Mutations in an antibody Fv against a Nocardia ESX-1 secretion-associated protein

A helical surface that mixes nonpolar and charged side chains poses a chemical problem: a binder must cover the greasy patches without depriving nearby charges of water or a partner. The target here, an ESX-1 secretion-associated protein from Nocardia, presents such a surface. All structures and binding effects are computed, and none of these antibodies has been made or assayed.

Target, possibly a single domain: MTGLDVNKEVLITLGMELSRIGAAIEGMDTKEPFRVGVDDLKGTATAAVSAAASDQLKSALTSVASRINAMGGAAIRCCMNYEEADKAFAGLLGNLGEGVYS

Starting Fv: VH: QVQLQQSGPGLVKPSQTLSLTCGISGDSISSLEYYWNWLRQSPSRGLEWLGRTFVGKSVTNDYAVSMKSRITINPDTSRNQFSLQLNSVTPEDTAVYYCARSPRFFAPPGTGFFEVWGRGTLVTVSS VL: QSVLTQPPSASGTPGQRVTISCSGSSSNIGSSLVNWYQQVPGKPPKLLIYYDSMRQSGVSDRFSGSKSGTSASLAISGLQSEDEADYYCEAFDDSLGAFVFGGGTKLTVL

Computed backbone of the complex, before any changes:
Amino acid sequence: MTGLDVNKEVLITLGMELSRIGAAIEGMDTKEPFRVGVDDLKGTATAAVSAAASDQLKSALTSVASRINAMGGAAIRCCMNYEEADKAFAGLLGNLGEGVYS
Amino acid sequence: QVQLQQSGPGLVKPSQTLSLTCGISGDSISSLEYYWNWLRQSPSRGLEWLGRTFVGKSVTNDYAVSMKSRITINPDTSRNQFSLQLNSVTPEDTAVYYCARSPRFFAPPGTGFFEVWGRGTLVTVSS
Amino acid sequence: QSVLTQPPSASGTPGQRVTISCSGSSSNIGSSLVNWYQQVPGKPPKLLIYYDSMRQSGVSDRFSGSKSGTSASLAISGLQSEDEADYYCEAFDDSLGAFVFGGGTKLTVL
Repeated sequence: MTGLDVNKEVLITLGMELSRIGAAIEGMDTKEPFRVGVDDLKGTATAAVSAAASDQLKSALTSVASRINAMGGAAIRCCMNYEEADKAFAGLLGNLGEGVYS
Repeated sequence: QVQLQQSGPGLVKPSQTLSLTCGISGDSISSLEYYWNWLRQSPSRGLEWLGRTFVGKSVTNDYAVSMKSRITINPDTSRNQFSLQLNSVTPEDTAVYYCARSPRFFAPPGTGFFEVWGRGTLVTVSS
Repeated sequence: QSVLTQPPSASGTPGQRVTISCSGSSSNIGSSLVNWYQQVPGKPPKLLIYYDSMRQSGVSDRFSGSKSGTSASLAISGLQSEDEADYYCEAFDDSLGAFVFGGGTKLTVL
């Protein structure tokens, strides 16, 4: 088994798992945890704070999912063309250095 | 265990619209992990990918450039199904039509593969 | 003519190794990952190999895939009568904006 074939299987597996994790995070329900505060207390300061918290949680999870998905995509892209693989992997490492809200 | 069930008429007249439906069991059309595809197979043209739909925050459709002017794919989340409409058909559109699920990876478009297929529906375009 | 070129037929005897080639270009195999499908008459295609060399769950380890440049190959070792089927390669083509398939190879097992 060549070194490229071994690395390719690892990168494919990593990319697929990261993409699955990213999809799971993106699909998390951020409205149900705040439903009572938003729906049952409509027109109050508590309802407004609850809605804002729900939105902020959704934004944070979307940002995390985006970063995880980018890593998964870069891992798979590395397998498509060796020269492109090196560039995609370098981009992945650069993206991992950024915060959720950068 | 995911299964795809196809339905629709097997005979369509030239210049009319071909319409097929693919029902999904064992999975949700709203899954963020998958694309839902239409393909076809004929003796003259072989296997052809027609397009796909993804249901996320909004619906994203990708169509083969050659089909873009005639094709519409519509998801129906309430019935857990998706449809194919192909306008202005000719006898050259006679084929076995397949629906198929492919993984959605957040990567370049060339990362799909068709892992689960419907049984196929022969559609004949004839007077 | 299919975008991806396969030999229209291949044959072998039980126990032998057979390879099926798939030739493309820099706009498809050269920049994308290759998938392989088996089709028994009257049934839909079945995924065998994805991403050049990854074997789908439930597929015998007698099947293997490889890619070099703009060409890909499916190998079947220890050939069995049940392997008699049509085999298709597939890849995404950047210039066409579509997944494209080979014309298929009919494998006959003597």

Numbering is sequential along each chain. Antibody residues are marked heavy-chain or light-chain, and unmarked residues are the target's. Each round mutates the incumbent, the best design so far.

Round 1, heavy-chain Glu33Tyr + Phe105Leu, gives a better predicted binder. In CDR-H1, the glutamate only grazes Arg20 and Ala23, whereas the tyrosine lies against both and Ser19, plausibly because a broad ring covers a helix well. In CDR-H3, the leucine keeps Met16 and Ile76 but gives up Ser19, while heavy-chain Phe113 gains Met16. Both mutations enter the incumbent, their contributions unseparated.

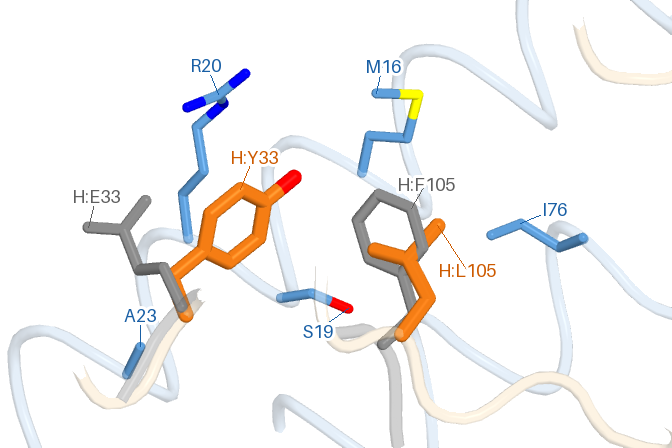
Heavy-chain Glu33Tyr + Phe105Leu near Met16, Ser19, Arg20, Ala23 and Ile76, with old side chains gray (overlaid on the new pose), new ones orange and target residues blue. Throughout, dashed lines are the polar contacts of just the one model drawn; the text counts only contacts that most of the models share.

Round 2, heavy-chain Tyr33Asp + Pro109Ile, is disfavored by the calculation. The short aspartate only skims Arg20 and Ala23, forming no salt bridge to offset the missing ring. The isoleucine loses the proline's marginal contact with Met80.

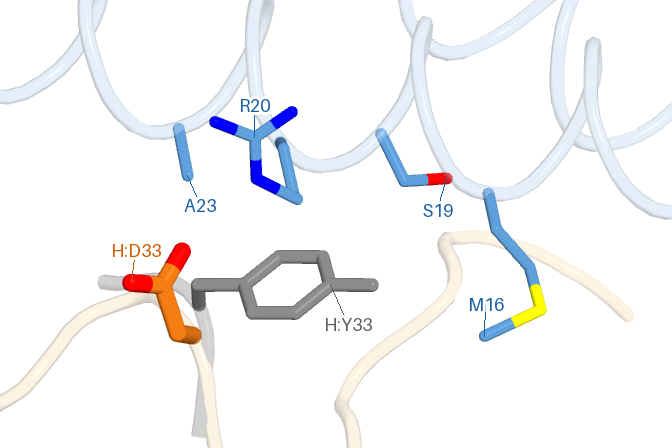
Heavy-chain Tyr33Asp beside Met16, Ser19, Arg20 and Ala23.

In round 3, heavy-chain Ala107Glu + light-chain Leu33Tyr is a predicted loss. The glutamate exchanges the alanine's contact with Ile76 for Gly73 and a salt bridge to Arg77. The CDR-L1 tyrosine keeps Met80, reaches Ile76 and hydrogen-bonds to the backbone of both. These added contacts do not explain the loss, though stripping water from polar groups may be costly here.

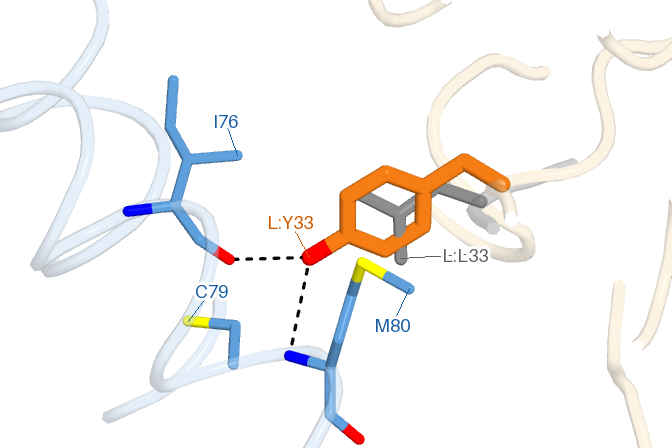
Light-chain Leu33Tyr beside Ile76, Cys79 and Met80.

Round 4, heavy-chain Tyr33Ile + Leu105Phe, yields a poorer predicted binder. The isoleucine holds only Arg20, and although the restored phenylalanine regains Ser19, heavy-chain Phe113 leaves Met16 and light-chain Tyr51 leaves Ile76. Hydrophobicity alone may not replace the tyrosine's reach, but the reversion could also contribute.

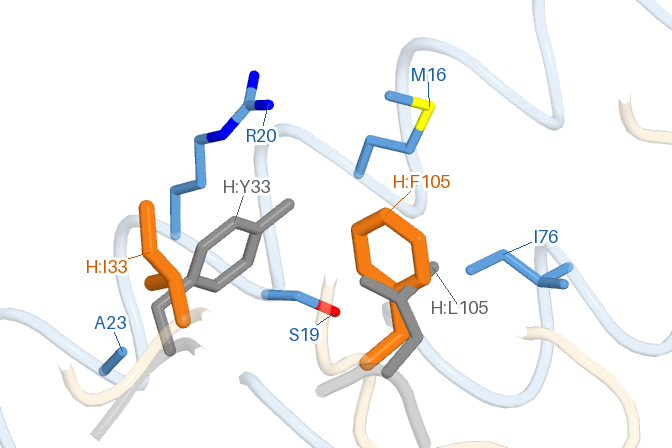
Heavy-chain Tyr33Ile + Leu105Phe with Met16, Ser19, Arg20, Ala23 and Ile76.

With heavy-chain Phe106Leu + Pro108Ala, round 5 is expected to bind more weakly. The leucine scarcely reaches Asn69, on which the phenylalanine rests. The alanine meets Ile76, where the proline only brushes Met80. Nearby contacts rearrange, with heavy-chain Leu105 losing Met16 and heavy-chain Thr111 gaining Ile76 and Met80, so either mutation could be responsible.

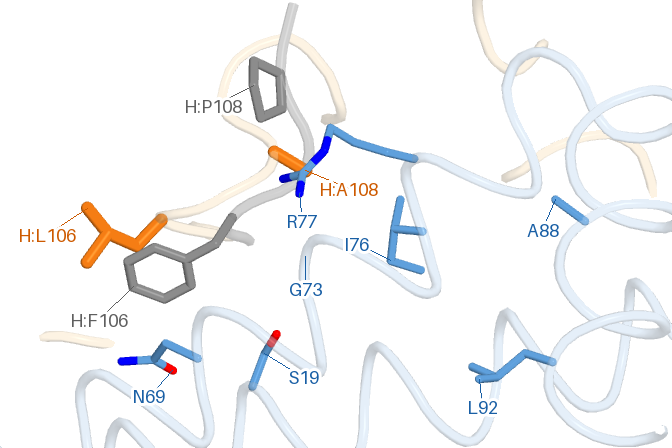
Heavy-chain Phe106Leu + Pro108Ala with target residues including Asn69, Gly73, Ile76 and Arg77.

The calculation disfavors round 6, light-chain Ser31Tyr + Asp52Tyr. The first tyrosine adds contact with Met80, but the second, in CDR-L2, trades the salt bridge to Lys8 for a glancing touch on Cys79. Leaving that lysine unpaired probably outweighs the added packing.

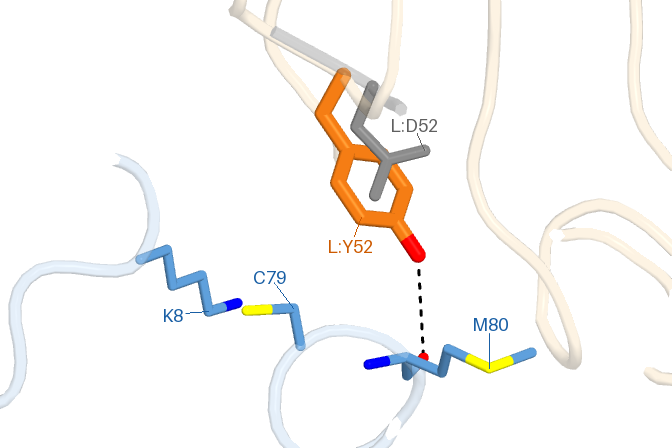
Light-chain Asp52Tyr with Lys8, Cys79 and Met80.

Round 7, light-chain Gly30Pro + Ser31Ala, leaves predicted binding about the same. The original pair makes only a faint contact with Asn81, and the replacements merely graze Met80. These CDR-L1 positions appear peripheral, and the incumbent stays.

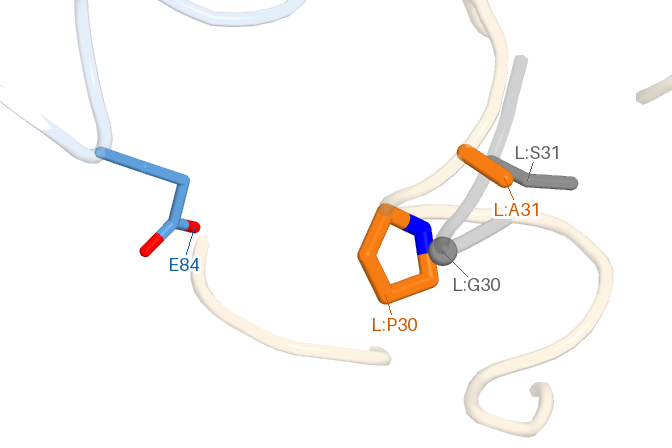
Light-chain Gly30Pro + Ser31Ala with Glu84.

Round 8, heavy-chain Tyr33Gln + light-chain Ser53Trp, is a large predicted loss. The glutamine hardly engages the tyrosine's patch. The tryptophan spreads over Asp5, Lys8 and Glu9, where the serine just brushes Lys8, but the antibody moves and the Lys8 salt bridge breaks. Bulk among these charges may compound the loss of the heavy-chain ring.

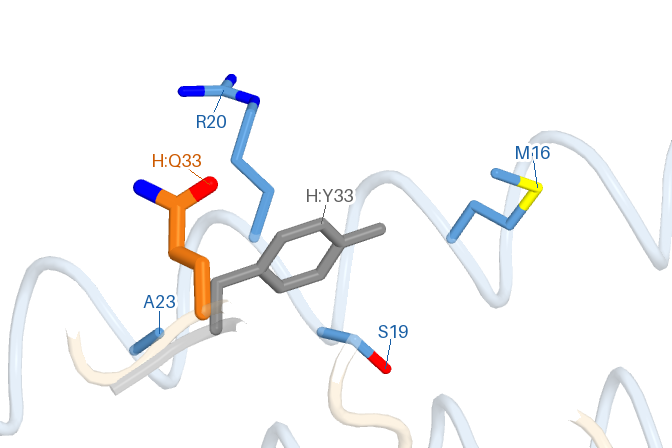
Heavy-chain Tyr33Gln beside Met16, Ser19, Arg20 and Ala23.

In round 9, heavy-chain Leu32Pro + Tyr33Ala makes a poorer predicted binder. The proline preserves the leucine's contacts with Ala23 and Glu26, while the alanine retains only a trace of contact with Ala23. Uncovering Ser19 and Arg20 is the likelier cause.

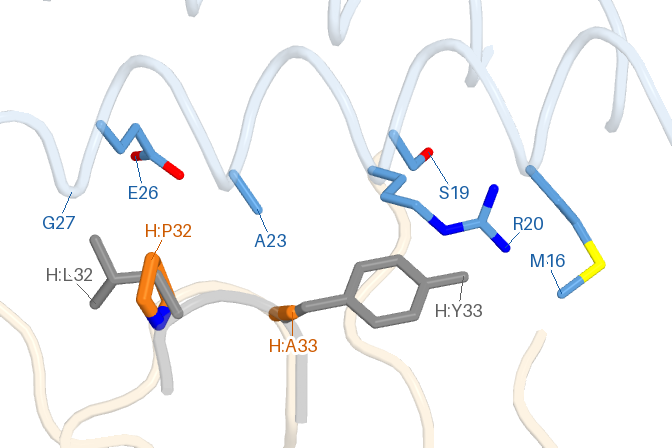
Heavy-chain Leu32Pro + Tyr33Ala along Met16, Ser19, Arg20, Ala23, Glu26 and Gly27.

Round 10, heavy-chain Tyr33Glu + Arg104Asn, is expected to be a much weaker binder. The glutamate again only skims Arg20 and Ala23, and the asparagine lacks the arginine's slight contact with Glu26. The Fv repositions, and heavy-chain Phe113 leaves Met16. Besides removing the ring, the pair makes the antibody more negative near Glu26, which may add to the penalty.

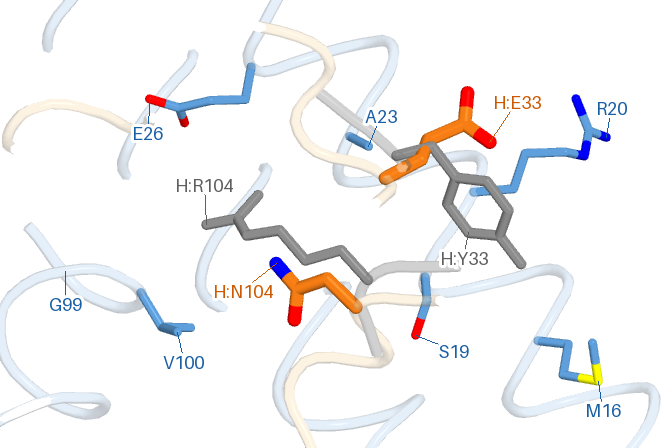
Heavy-chain Tyr33Glu + Arg104Asn with target residues including Ser19, Arg20, Ala23 and Glu26.

Round 11, heavy-chain Lys57Pro + Phe113Val, is roughly neutral in the calculation and is not retained. Neither residue at the CDR-H2 position holds the target, and the valine forfeits the phenylalanine's contact with Met16. The antibody settles differently, and light-chain Tyr51 loses Ile76, suggesting that these contacts are dispensable in this setting.

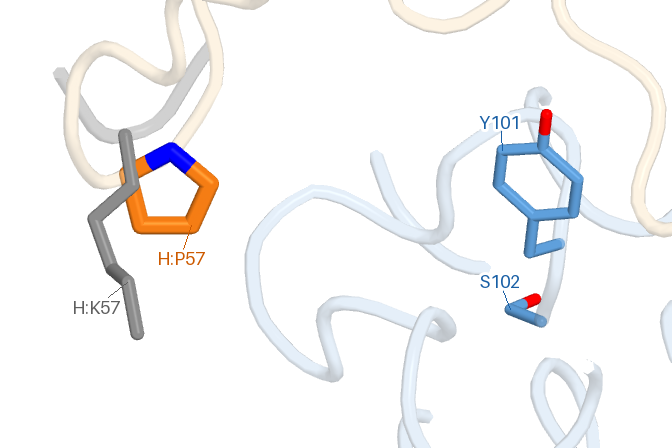
Heavy-chain Lys57Pro with Tyr101 and Ser102.

Round 12, heavy-chain Pro108Ala + light-chain Tyr51Phe, is a predicted gain. The alanine sits against Met80, which the proline only brushes, while heavy-chain Ala107 gains Arg77 and heavy-chain Thr111 gains Met80. Removing the proline may let the loop settle closer. The phenylalanine keeps Ile12 and Ile76 without bringing a hydroxyl to those nonpolar side chains. Both mutations join the incumbent, although round 5 shows that the alanine does not ensure a gain.

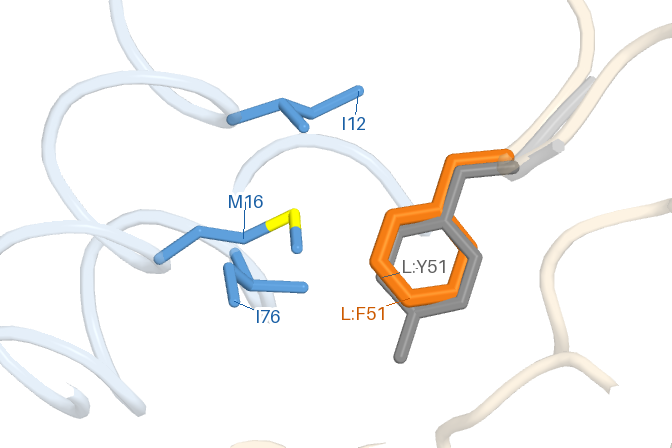
Light-chain Tyr51Phe beside Ile12, Met16 and Ile76.

Round 13, heavy-chain Ala107Gly + light-chain Phe51Tyr, is disfavored by the calculation. The glycine hydrogen-bonds to Arg77 through its backbone but loses the alanine's packing against Gly73, Ile76 and Arg77, and heavy-chain Ala108 slips from Met80 to Ile76. The tyrosine touches the same residues as the phenylalanine. The missing methyl is a plausible cause, though the restored hydroxyl may also matter.

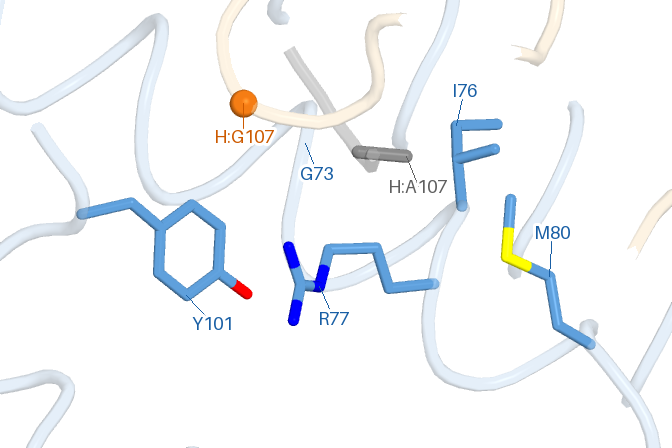
Heavy-chain Ala107Gly with Gly73, Ile76, Arg77, Met80 and Tyr101.

In round 14, heavy-chain Phe106Leu + light-chain Leu33Gln is expected to weaken binding. The new leucine releases Asn69, and the glutamine abandons Cys79 and Met80 to hydrogen-bond with Glu84. As the antibody shifts, hydrogen bonds form to Lys8 and the Met16 backbone, but heavy-chain Leu105 loses Ile76. The polar gains apparently do not repay the lost packing.

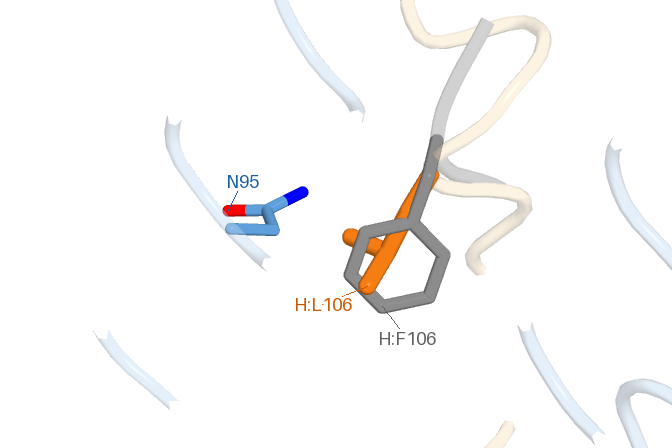
Heavy-chain Phe106Leu with Asn95, the old binder overlaid on the new pose.

Round 15, heavy-chain Leu32Ile + Ala108Tyr, gives a far poorer predicted binder. The original residues rest on Ala23 and Glu26 and on Met80, respectively, but the variant cannot be placed reliably, so its contacts are unknown. A tyrosine may be too large for the alanine's space.

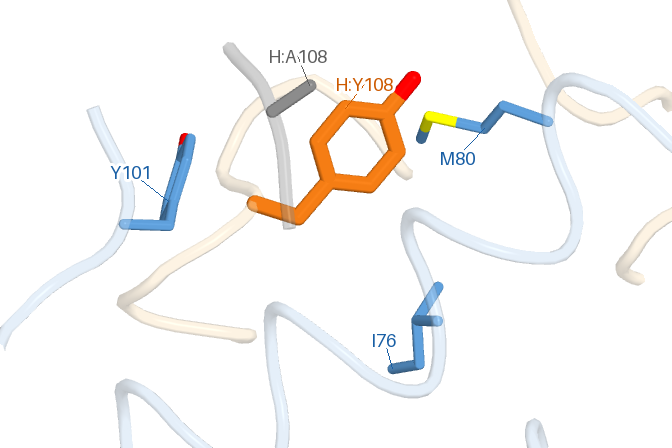
Heavy-chain Ala108Tyr with Ile76, Met80 and Tyr101, the variant overlaid on the earlier design's pose.

The best design is that of round 12, carrying heavy-chain Glu33Tyr + Phe105Leu + Pro108Ala and light-chain Tyr51Phe. It is a far better predicted binder than the start, with moderate confidence in its modelled interface.

Final Fv: VH: QVQLQQSGPGLVKPSQTLSLTCGISGDSISSLYYYWNWLRQSPSRGLEWLGRTFVGKSVTNDYAVSMKSRITINPDTSRNQFSLQLNSVTPEDTAVYYCARSPRLFAAPGTGFFEVWGRGTLVTVSS VL: QSVLTQPPSASGTPGQRVTISCSGSSSNIGSSLVNWYQQVPGKPPKLLIYFDSMRQSGVSDRFSGSKSGTSASLAISGLQSEDEADYYCEAFDDSLGAFVFGGGTKLTVL

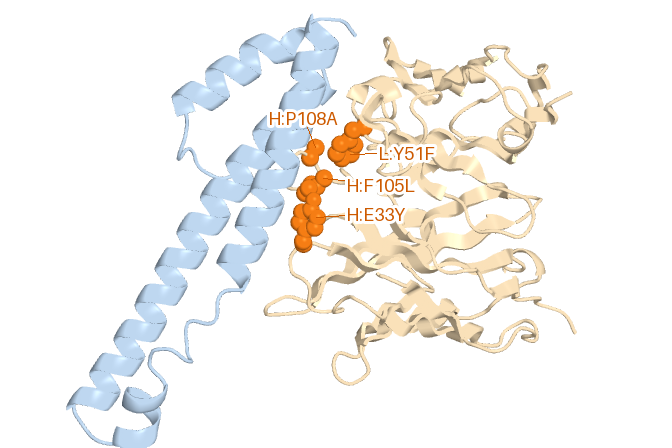
The final complex, with the target pale blue, the binder pale orange and side chains that differ from the start as orange spheres.

The predictions favor close, largely nonpolar coverage of these helices, though paired mutations leave each preference an inference. Heavy-chain Tyr33 supplies a broad ring over Ser19, Arg20 and Ala23, and every variant replacing it fares worse. CDR-H3 appears to need heavy-chain Phe106 at Asn69, with compact residues alongside: heavy-chain Leu105 at Ile76, heavy-chain Ala107 at Gly73, Ile76 and Arg77, and heavy-chain Ala108 at Met80. Nonpolar light-chain Leu33 suits Cys79 and Met80, light-chain Phe51 suits Ile12 and Ile76, and acidic light-chain Asp52 pairs with Lys8. The calculations argue against breaking that salt bridge, putting bulk at heavy-chain position 108 or light-chain position 53, and trading snug packing for extra polar contacts.